One tyrosine gives this target its character. It heads the short tyrosine-threonine-glycine stretch that corresponds to the "YIG" in the name of its family, and it lies on a strand beside a helix studded with histidines and lysines. The target is a GIY-YIG nuclease family protein from Alteromonadaceae, and the binder is a small helical protein of 65 residues. Every structure and every verdict on binding here is computed; nobody has measured the affinity of any of these designs.

Target sequence: MTTEKSASAWYLYMIENKYNHLYTGISTDWQRRFQEHSSDGKKTAKALKGKGPLQLLFCAQLEDHHFALQAEIWVKKQTRKTKLLLIAKQVEMPFKHTAIHSTKLKELTQGLL

Starting binder sequence: GGEDEEPEEKEMARLQFLDRLAELRRYVREAKDPRNRAFYRRMYRIAAAIYREWFGGDPDEALAQ

Predicted complex (target, then binder):
Amino acid sequence: MTTEKSASAWYLYMIENKYNHLYTGISTDWQRRFQEHSSDGKKTAKALKGKGPLQLLFCAQLEDHHFALQAEIWVKKQTRKTKLLLIAKQVEMPFKHTAIHSTKLKELTQGLL
Amino acid sequence: GGEDEEPEEKEMARLQFLDRLAELRRYVREAKDPRNRAFYRRMYRIAAAIYREWFGGDPDEALAQ
């Protein structure tokens, strides 16, 4: 009885490149996706190629794929200032979400670089 | 954002929007549930409107290349 809406969790993430530009994406597997982006290979987003080292600054679980898509578009609309406030947890996305603590993100990505 | 106005950062944002728009078109094409298909079409229209506002031009033409 696995339904398409509950098969896996969806995450929104923000990555900073070497120029401090912020990239926003969504994935069911944020760790694998960060590795793909950091590898600077075929699976790296075009916007991130050649822009390493990368830092994963924000990651939050959304309710499902539909909310993840809505959240991604909403975040991409925001100014750099607002994105930094989201990363610092001074403002919240207008979607139910659970942010992964920054210390956990550092631990989980440290071996990937 | 608006205060960063670097050409490279704006181009990065434009490419990110185009990648998402391309995926949304694929989702519309591949969706089996009419409700999901309608949702993806709506998200496409919203993202395309933002693209026109921020970058100008027609994203449908950009994707056709």
């Amino acid at each position: 009885m696995t339904t398409e809406k509950s098969a896996s969790a969806w995450y929104l993430y923000m990555i900073e490149n070497k120029y401090n530009h912020l990239y926003t994406g969504i994935s069911t597997d944020w760790q694998r996706r960060f590795q793909e982006h950091s590898s600077d290979g075929k699976k790296t987003a075009k916007a991130l190629k050649g822009k390493g080292p990368l830092q994963l600054l924000f990651c939050a679980q959304l309710e499902d794929h539909h909310f993840a898509l809505q959240a991604e578009i909403w975040v991409k609309k925001q100014t750099r200032k607002t994105k930094l406030l989201l990363i610092a947890k001074q403002v919240e996305m207008p979607f139910k979400h659970t942010a992964i603590h920054s210390t956990k993100l550092k631990e989980l990505t440290q071996g990937l670089l | 954002g608006g205060e960063d106005e670097e050409p490279e950062e704006k181009e990065m944002a434009r490419l990110q929007f185009l990648d998402r728009l391309a995926e949304l078109r694929r989702y519309v094409r591949e969706a089996k549930d009419p409700r999901n298909r309608a949702f993806y079409r709506r998200m496409y229209r919203i993202a395309a409107a933002i693209y026109r506002e921020w970058f100008g031009g027609d994203p449908d033409e950009a994707l056709a290349q």

That tyrosine is the target's Y23. Near it on the strands are H21 and T24, and the neighboring helix carries H65, H66, L69, Q70, I73, K76 and K77. A binder here meets aromatic, greasy and positively charged surface all at once. The starting design is the first incumbent, and the model can't say with confidence where it sits on the target. Each candidate changes the current incumbent, and replaces it only if its predicted binding is better.

## M43F

Does M43F cost us anything in binding to the target?

Prediction: Yes, binding is lost, and the incumbent stays.

M43 sits on the binder's helix 2. The mutation trades a long, flexible, sulfur-containing chain for a flat aromatic ring. Both are nonpolar, so the change is mostly one of shape, and a stiffer side chain may be harder to accommodate. That is only an inference: neither version has a reliable placement on the target, so no contacts can be compared.

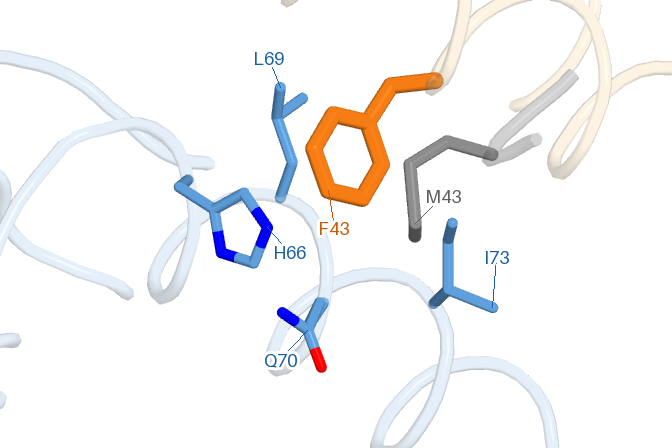
M43F in close-up, with the old side chain in gray, the new one in orange and the target's H66, L69, Q70 and I73 in blue. The close-ups each come from a single predicted structure, whose polar contacts are dashed; a bond that most other predictions lack is treated as absent in the text.

## F39W

What does F39W do to binding?

Prediction: It weakens binding, so the starting design remains the incumbent.

F39 is also on helix 2. Tryptophan keeps the aromatic character but is larger and brings a polar N-H group. The extra bulk may be unwelcome. The model is unsure of the binder's position both before and after the mutation, so the contacts neither support nor contradict that idea.

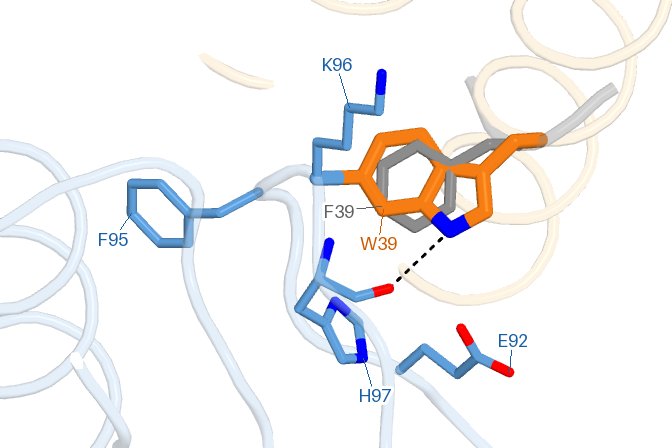
F39W in close-up, with the old binder laid onto the new pose and the target's E92, F95, K96 and H97 shown.

## E8I

Does the E8I variant enhance binding of the binder to the target?

Prediction: No, it reduces binding, and the incumbent is unchanged.

E8 lies near the start of helix 1. The mutation removes a negatively charged side chain and puts a branched, greasy one in its place. A plausible reason for the loss is that this position prefers something polar. With no dependable pose on either side of the change, it stays a guess from chemistry.

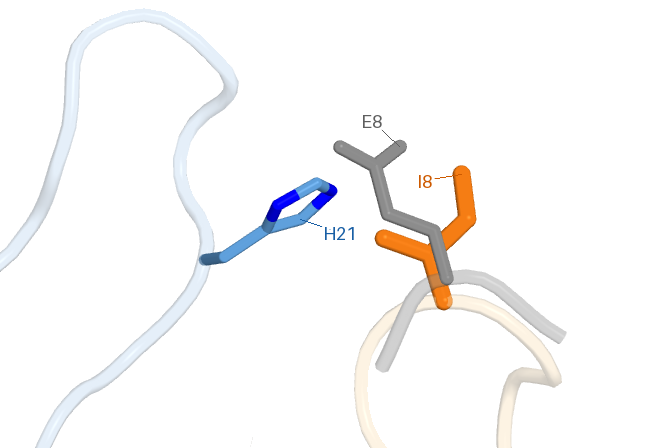
E8I in close-up, with the old binder laid onto the new pose and the target's H21 shown.

## M12L

Does M12L cost us anything in binding to the target?

Prediction: Yes, some binding is lost, and the incumbent holds its place.

M12 is one turn further along helix 1. Leucine is as greasy as methionine, but shorter and branched, so this is a conservative swap that leaves the polarity alone. Its predicted cost has no clear explanation, because neither the old side chain nor the new one has a contact that can be trusted.

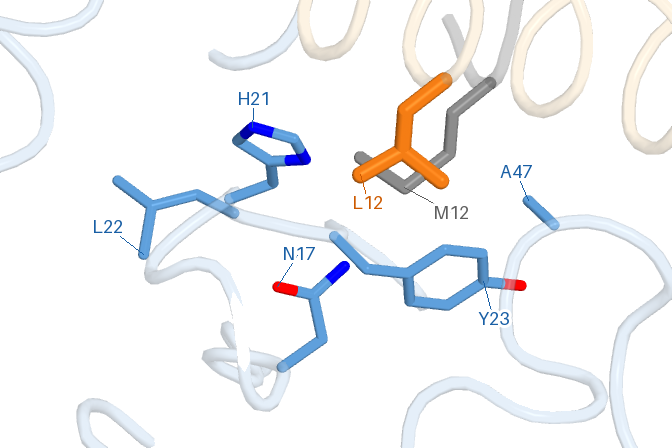
M12L in close-up, with the target's N17, H21, L22, Y23 and A47 shown.

## E8N

What does E8N do to binding?

Prediction: Nothing notable; binding holds steady. Without a gain, the incumbent is kept.

This is the same helix 1 position as in E8I, but asparagine is polar where isoleucine is not. It drops glutamate's negative charge and is a little shorter. The level result fits the idea that polarity matters more here than charge. The pose is still uncertain for both versions, so the evidence is the ranking alone and not any visible contact.

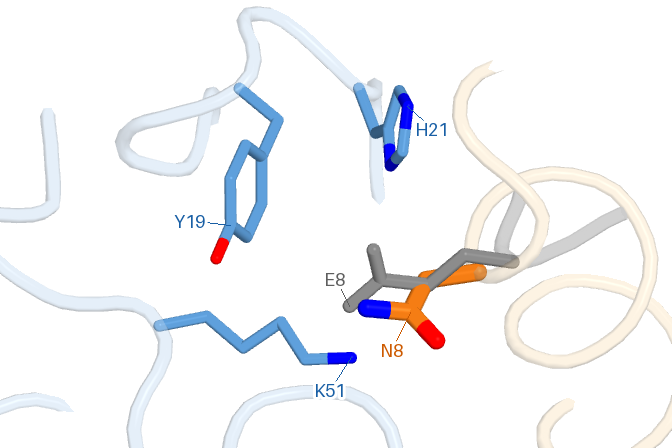
E8N in close-up, with the target's Y19, H21 and K51 shown.

## L15R

Does the L15R variant enhance binding of the binder to the target?

Prediction: No, it reduces binding, and the incumbent stays in place.

L15 sits on helix 1. The mutation replaces a compact, greasy side chain with a long, positively charged one. This target's surface already holds many lysines, so another positive charge could well be repelled. The model offers no firm placement for either version, which leaves that as a reasonable suspicion.

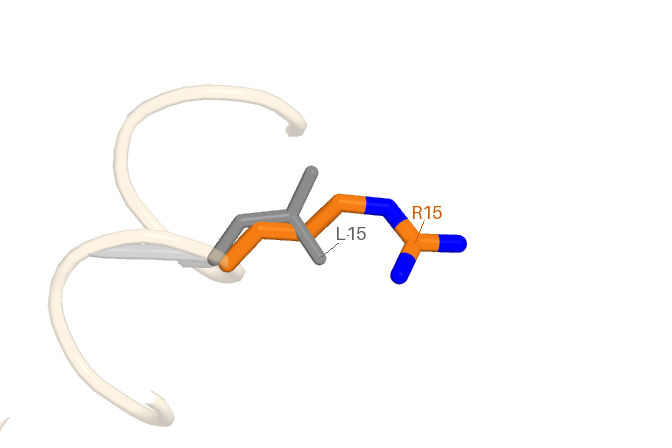
L15R in close-up, with the old binder laid onto the new pose and no target residue close enough to be drawn.

## Y40W

Does Y40W cost us anything in binding to the target?

Prediction: Yes, binding is lost, and the incumbent carries on.

Y40 is on helix 2, next to F39. Tryptophan is a larger aromatic and lacks tyrosine's hydroxyl group, so the mutation changes both size and hydrogen-bonding character. Either could matter. The contacts can't say which, since neither the old nor the new side chain is placed with confidence.

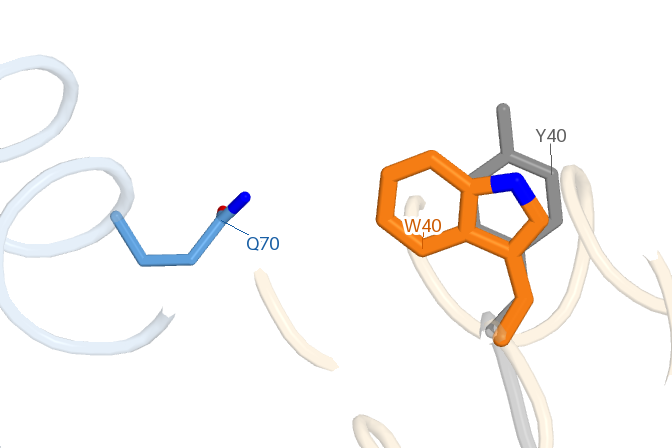
Y40W in close-up, with the old binder laid onto the new pose and the target's Q70 shown.

## M12S

What does M12S do to binding?

Prediction: It strengthens binding by a large margin, and this candidate becomes the incumbent.

The long, greasy methionine on helix 1 gives way to serine, which is small and polar. Before the mutation there is no trustworthy contact to describe. Afterward, S12 lies at the edge of the target's A47, touching it only lightly. So faint a contact can't account for a large gain by itself. A likely reading is that a small side chain lets the helix sit closer to the target, to the benefit of its neighbors.

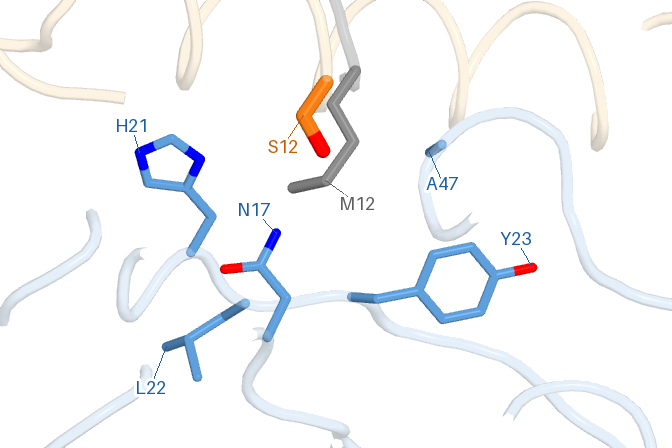
M12S in close-up, with the target's N17, H21, L22, Y23 and A47 shown.

## F17V

Does the F17V variant enhance binding of the binder to the target?

Prediction: No, it reduces binding severely, and the M12S design remains the incumbent.

F17 is on helix 1, and in the incumbent its ring rests against the target's K76. Valine is nonpolar too, but much smaller and not aromatic. With it in place, the model no longer finds a dependable pose, and the K76 contact goes with it. The probable reason is lost size: valine has too little surface to cover the lysine's long chain.

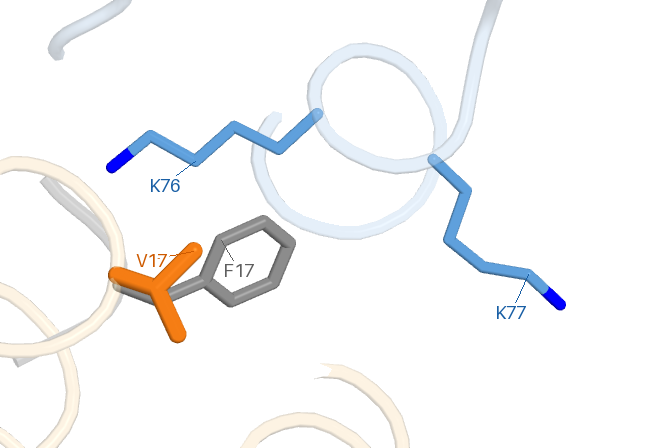
F17V in close-up, with the target's K76 and K77 shown.

## A13M

Does A13M cost us anything in binding to the target?

Prediction: No, it gains binding, and the candidate is the new incumbent, now carrying M12S and A13M.

A13 sits on helix 1 beside S12. Alanine is too short to make any lasting contact with the target. Methionine reaches K76 and packs against it, joining F17 on the same lysine. The gain probably comes from that added nonpolar surface, which can lie along the hydrocarbon part of the lysine side chain.

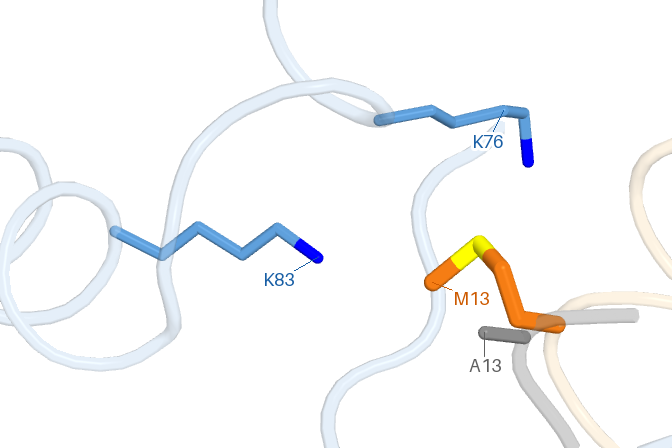
A13M in close-up, with the target's K76 and K83 shown.

## E6D

What does E6D do to binding?

Prediction: It strengthens binding greatly, and the incumbent now carries M12S, A13M and E6D.

E6 is in the loop ahead of helix 1. Glutamate and aspartate have the same negative charge, and aspartate is shorter by one carbon. In the incumbent, E6 has no steady partner on the target. D6 forms a hydrogen bond to the target's H21. Since the charge is unchanged, the difference in length is the likely cause.

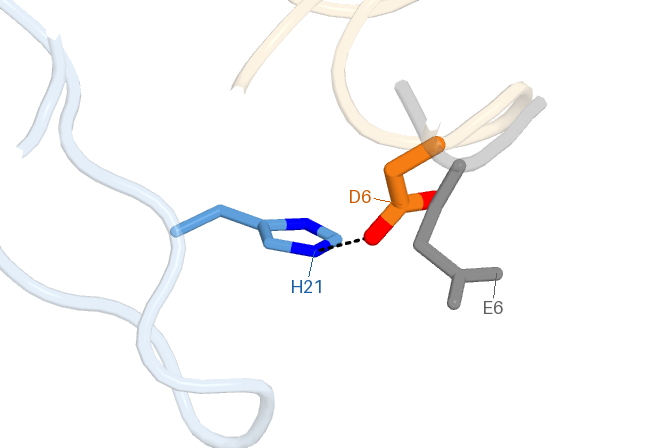
E6D in close-up, with the target's H21 shown.

## Q16F

Does the Q16F variant enhance binding of the binder to the target?

Prediction: No, it reduces binding sharply, and the incumbent is retained.

Q16 is on helix 1 and faces the target's strands. It packs against Y23, and its side chain hydrogen-bonds to the backbone of T24. Phenylalanine might seem a natural partner for a tyrosine, but its side chain can't make that hydrogen bond, which is probably what hurts. The confident pose disappears, and both contacts with it.

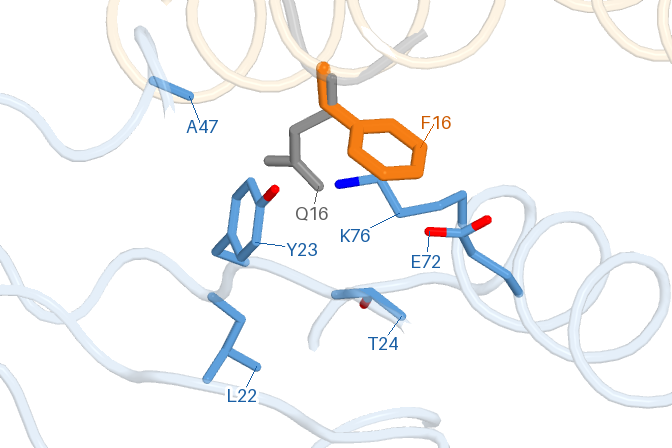
Q16F in close-up, with the target's L22, Y23, T24, A47, E72 and K76 shown.

## E3D

Does E3D cost us anything in binding to the target?

Prediction: No cost; binding holds. It is no better either, so the incumbent stays.

E3 is in the flexible stretch near the binder's start, where it only grazes the target's T79 and R80. D3 does more on paper: it packs against R80, and its side chain hydrogen-bonds to that residue's backbone. Yet the predicted binding barely moves. The contacts don't explain why, though they do show that an extra hydrogen bond need not bring a gain.

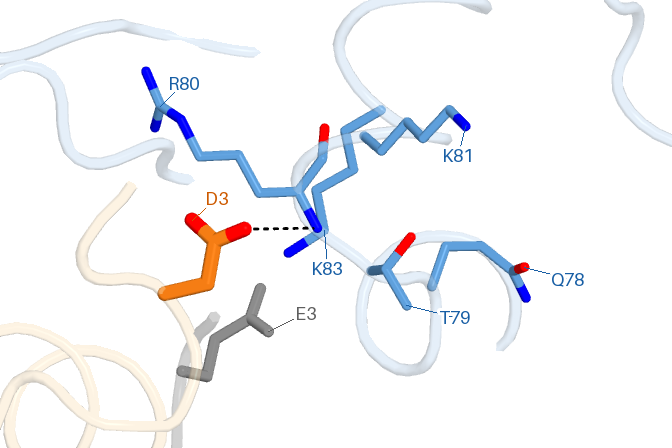
E3D in close-up, with the target's Q78, T79, R80, K81 and K83 shown.

## E8P

What does E8P do to binding?

Prediction: It weakens binding heavily, and the incumbent is untouched.

In the incumbent, E8 on helix 1 makes light contact with the target's H21. Proline has a nonpolar side chain, and with it the confident pose is gone. As with E8I, a polar residue gives way to a nonpolar one and predicted binding falls, while the polar E8N was neutral. Proline's rigidity may add to the harm, but nothing here separates the two effects.

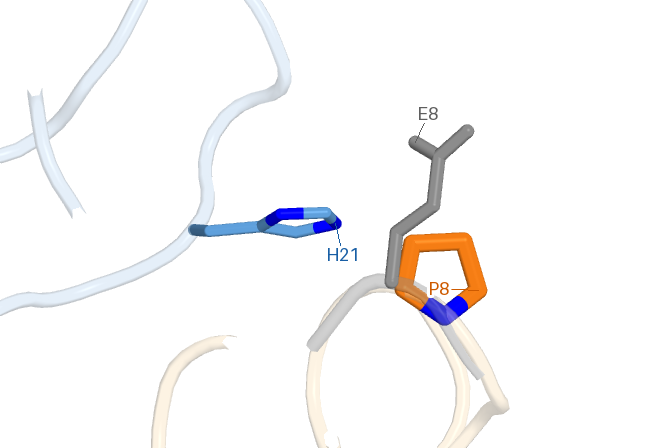
E8P in close-up, with the target's H21 shown.

## F39Y

Does the F39Y variant enhance binding of the binder to the target?

Prediction: No, it reduces binding by a wide margin, and the incumbent is kept.

F39 on helix 2 packs against the target's H66, L69 and Q70. Tyrosine adds just one hydroxyl group. Y39 still packs on H66, and it gains hydrogen bonds to Q70 and to the backbone of H66, but its contact with L69 is gone. The likely lesson is that a polar group suits this greasy spot poorly, and the new hydrogen bonds don't make up for it.

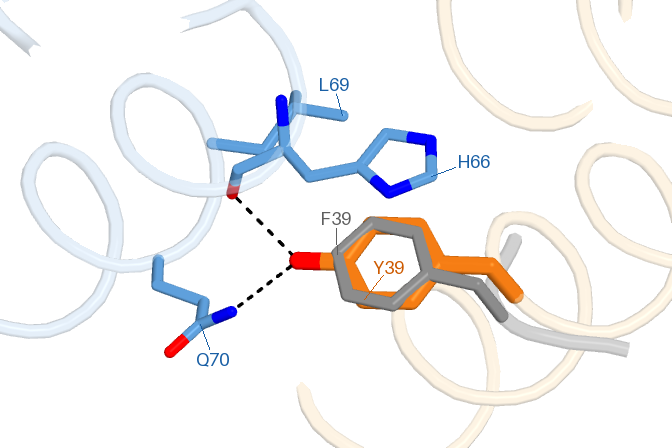
F39Y in close-up, with the target's H66, L69 and Q70 shown.

## S12A

Does S12A cost us anything in binding to the target?

Prediction: Yes, a great deal of binding is lost, and the incumbent stands.

S12 on helix 1 touches the target's A47 only lightly. Alanine is about as small but has no hydroxyl group, and it packs more firmly on A47. Meanwhile the binder's L15 loses its packing on the target's K46 and A47. Serine's polarity therefore seems to matter as well as its size, which also fits the poorer showing of methionine and leucine here.

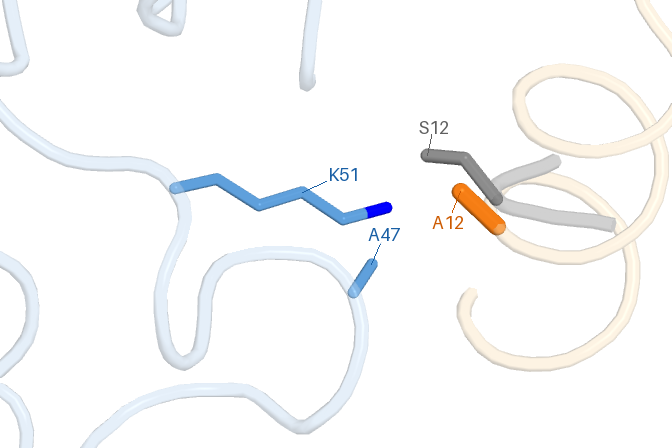
S12A in close-up, with the target's A47 and K51 shown.

## The best design

The best design overall is the incumbent carrying M12S, A13M and E6D. It is predicted to bind far better than the starting design, and its modelled pose is now a confident one.

Final binder sequence: GGEDEDPEEKESMRLQFLDRLAELRRYVREAKDPRNRAFYRRMYRIAAAIYREWFGGDPDEALAQ

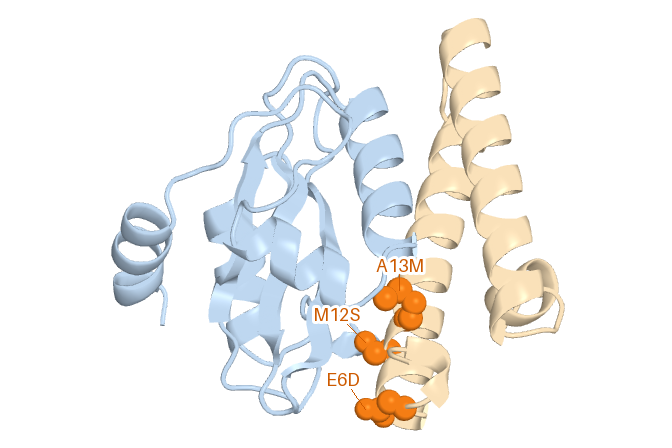
The whole final complex, with the target in pale blue, the binder in pale orange and the side chains that differ from the start as orange spheres.

## What this target wants from a binder

The predictions favor a helix 1 that is polar where it meets the strands and greasy where it meets the lysines. Ahead of the helix, a short acid at position 6 suits H21. Position 8 does best with a polar residue. Position 12 wants to be both small and polar: serine outranks methionine, leucine and alanine. Q16 should keep its hydrogen-bonding side chain for T24 while it packs on Y23.

The lysines call for nonpolar reach. M13 and F17 share K76, and cutting F17 down to valine is predicted to be very costly. L15 covers K46 and A47, and a positive charge there looks unwise, though L15R was tried before the pose was settled.

On helix 2, F39 should stay phenylalanine, packed on H66, L69 and Q70. Y40 packs on H65 and L69 and hydrogen-bonds to H65, while M43 covers L69, Q70 and I73. The larger or stiffer aromatics tried at these two positions fared worse, again without a reliable pose to explain it.

Other modelled contacts were never tested by mutation, so their worth is less certain: R20's salt bridge with E72, L24 on L69, Y27 on H65, N36's hydrogen bond to H66, and I50 and W54 on K77.

Above all, the predictions advise against judging a mutation by its new contacts alone. F39Y gains hydrogen bonds and S12A packs more tightly, yet both are expected to bind far worse.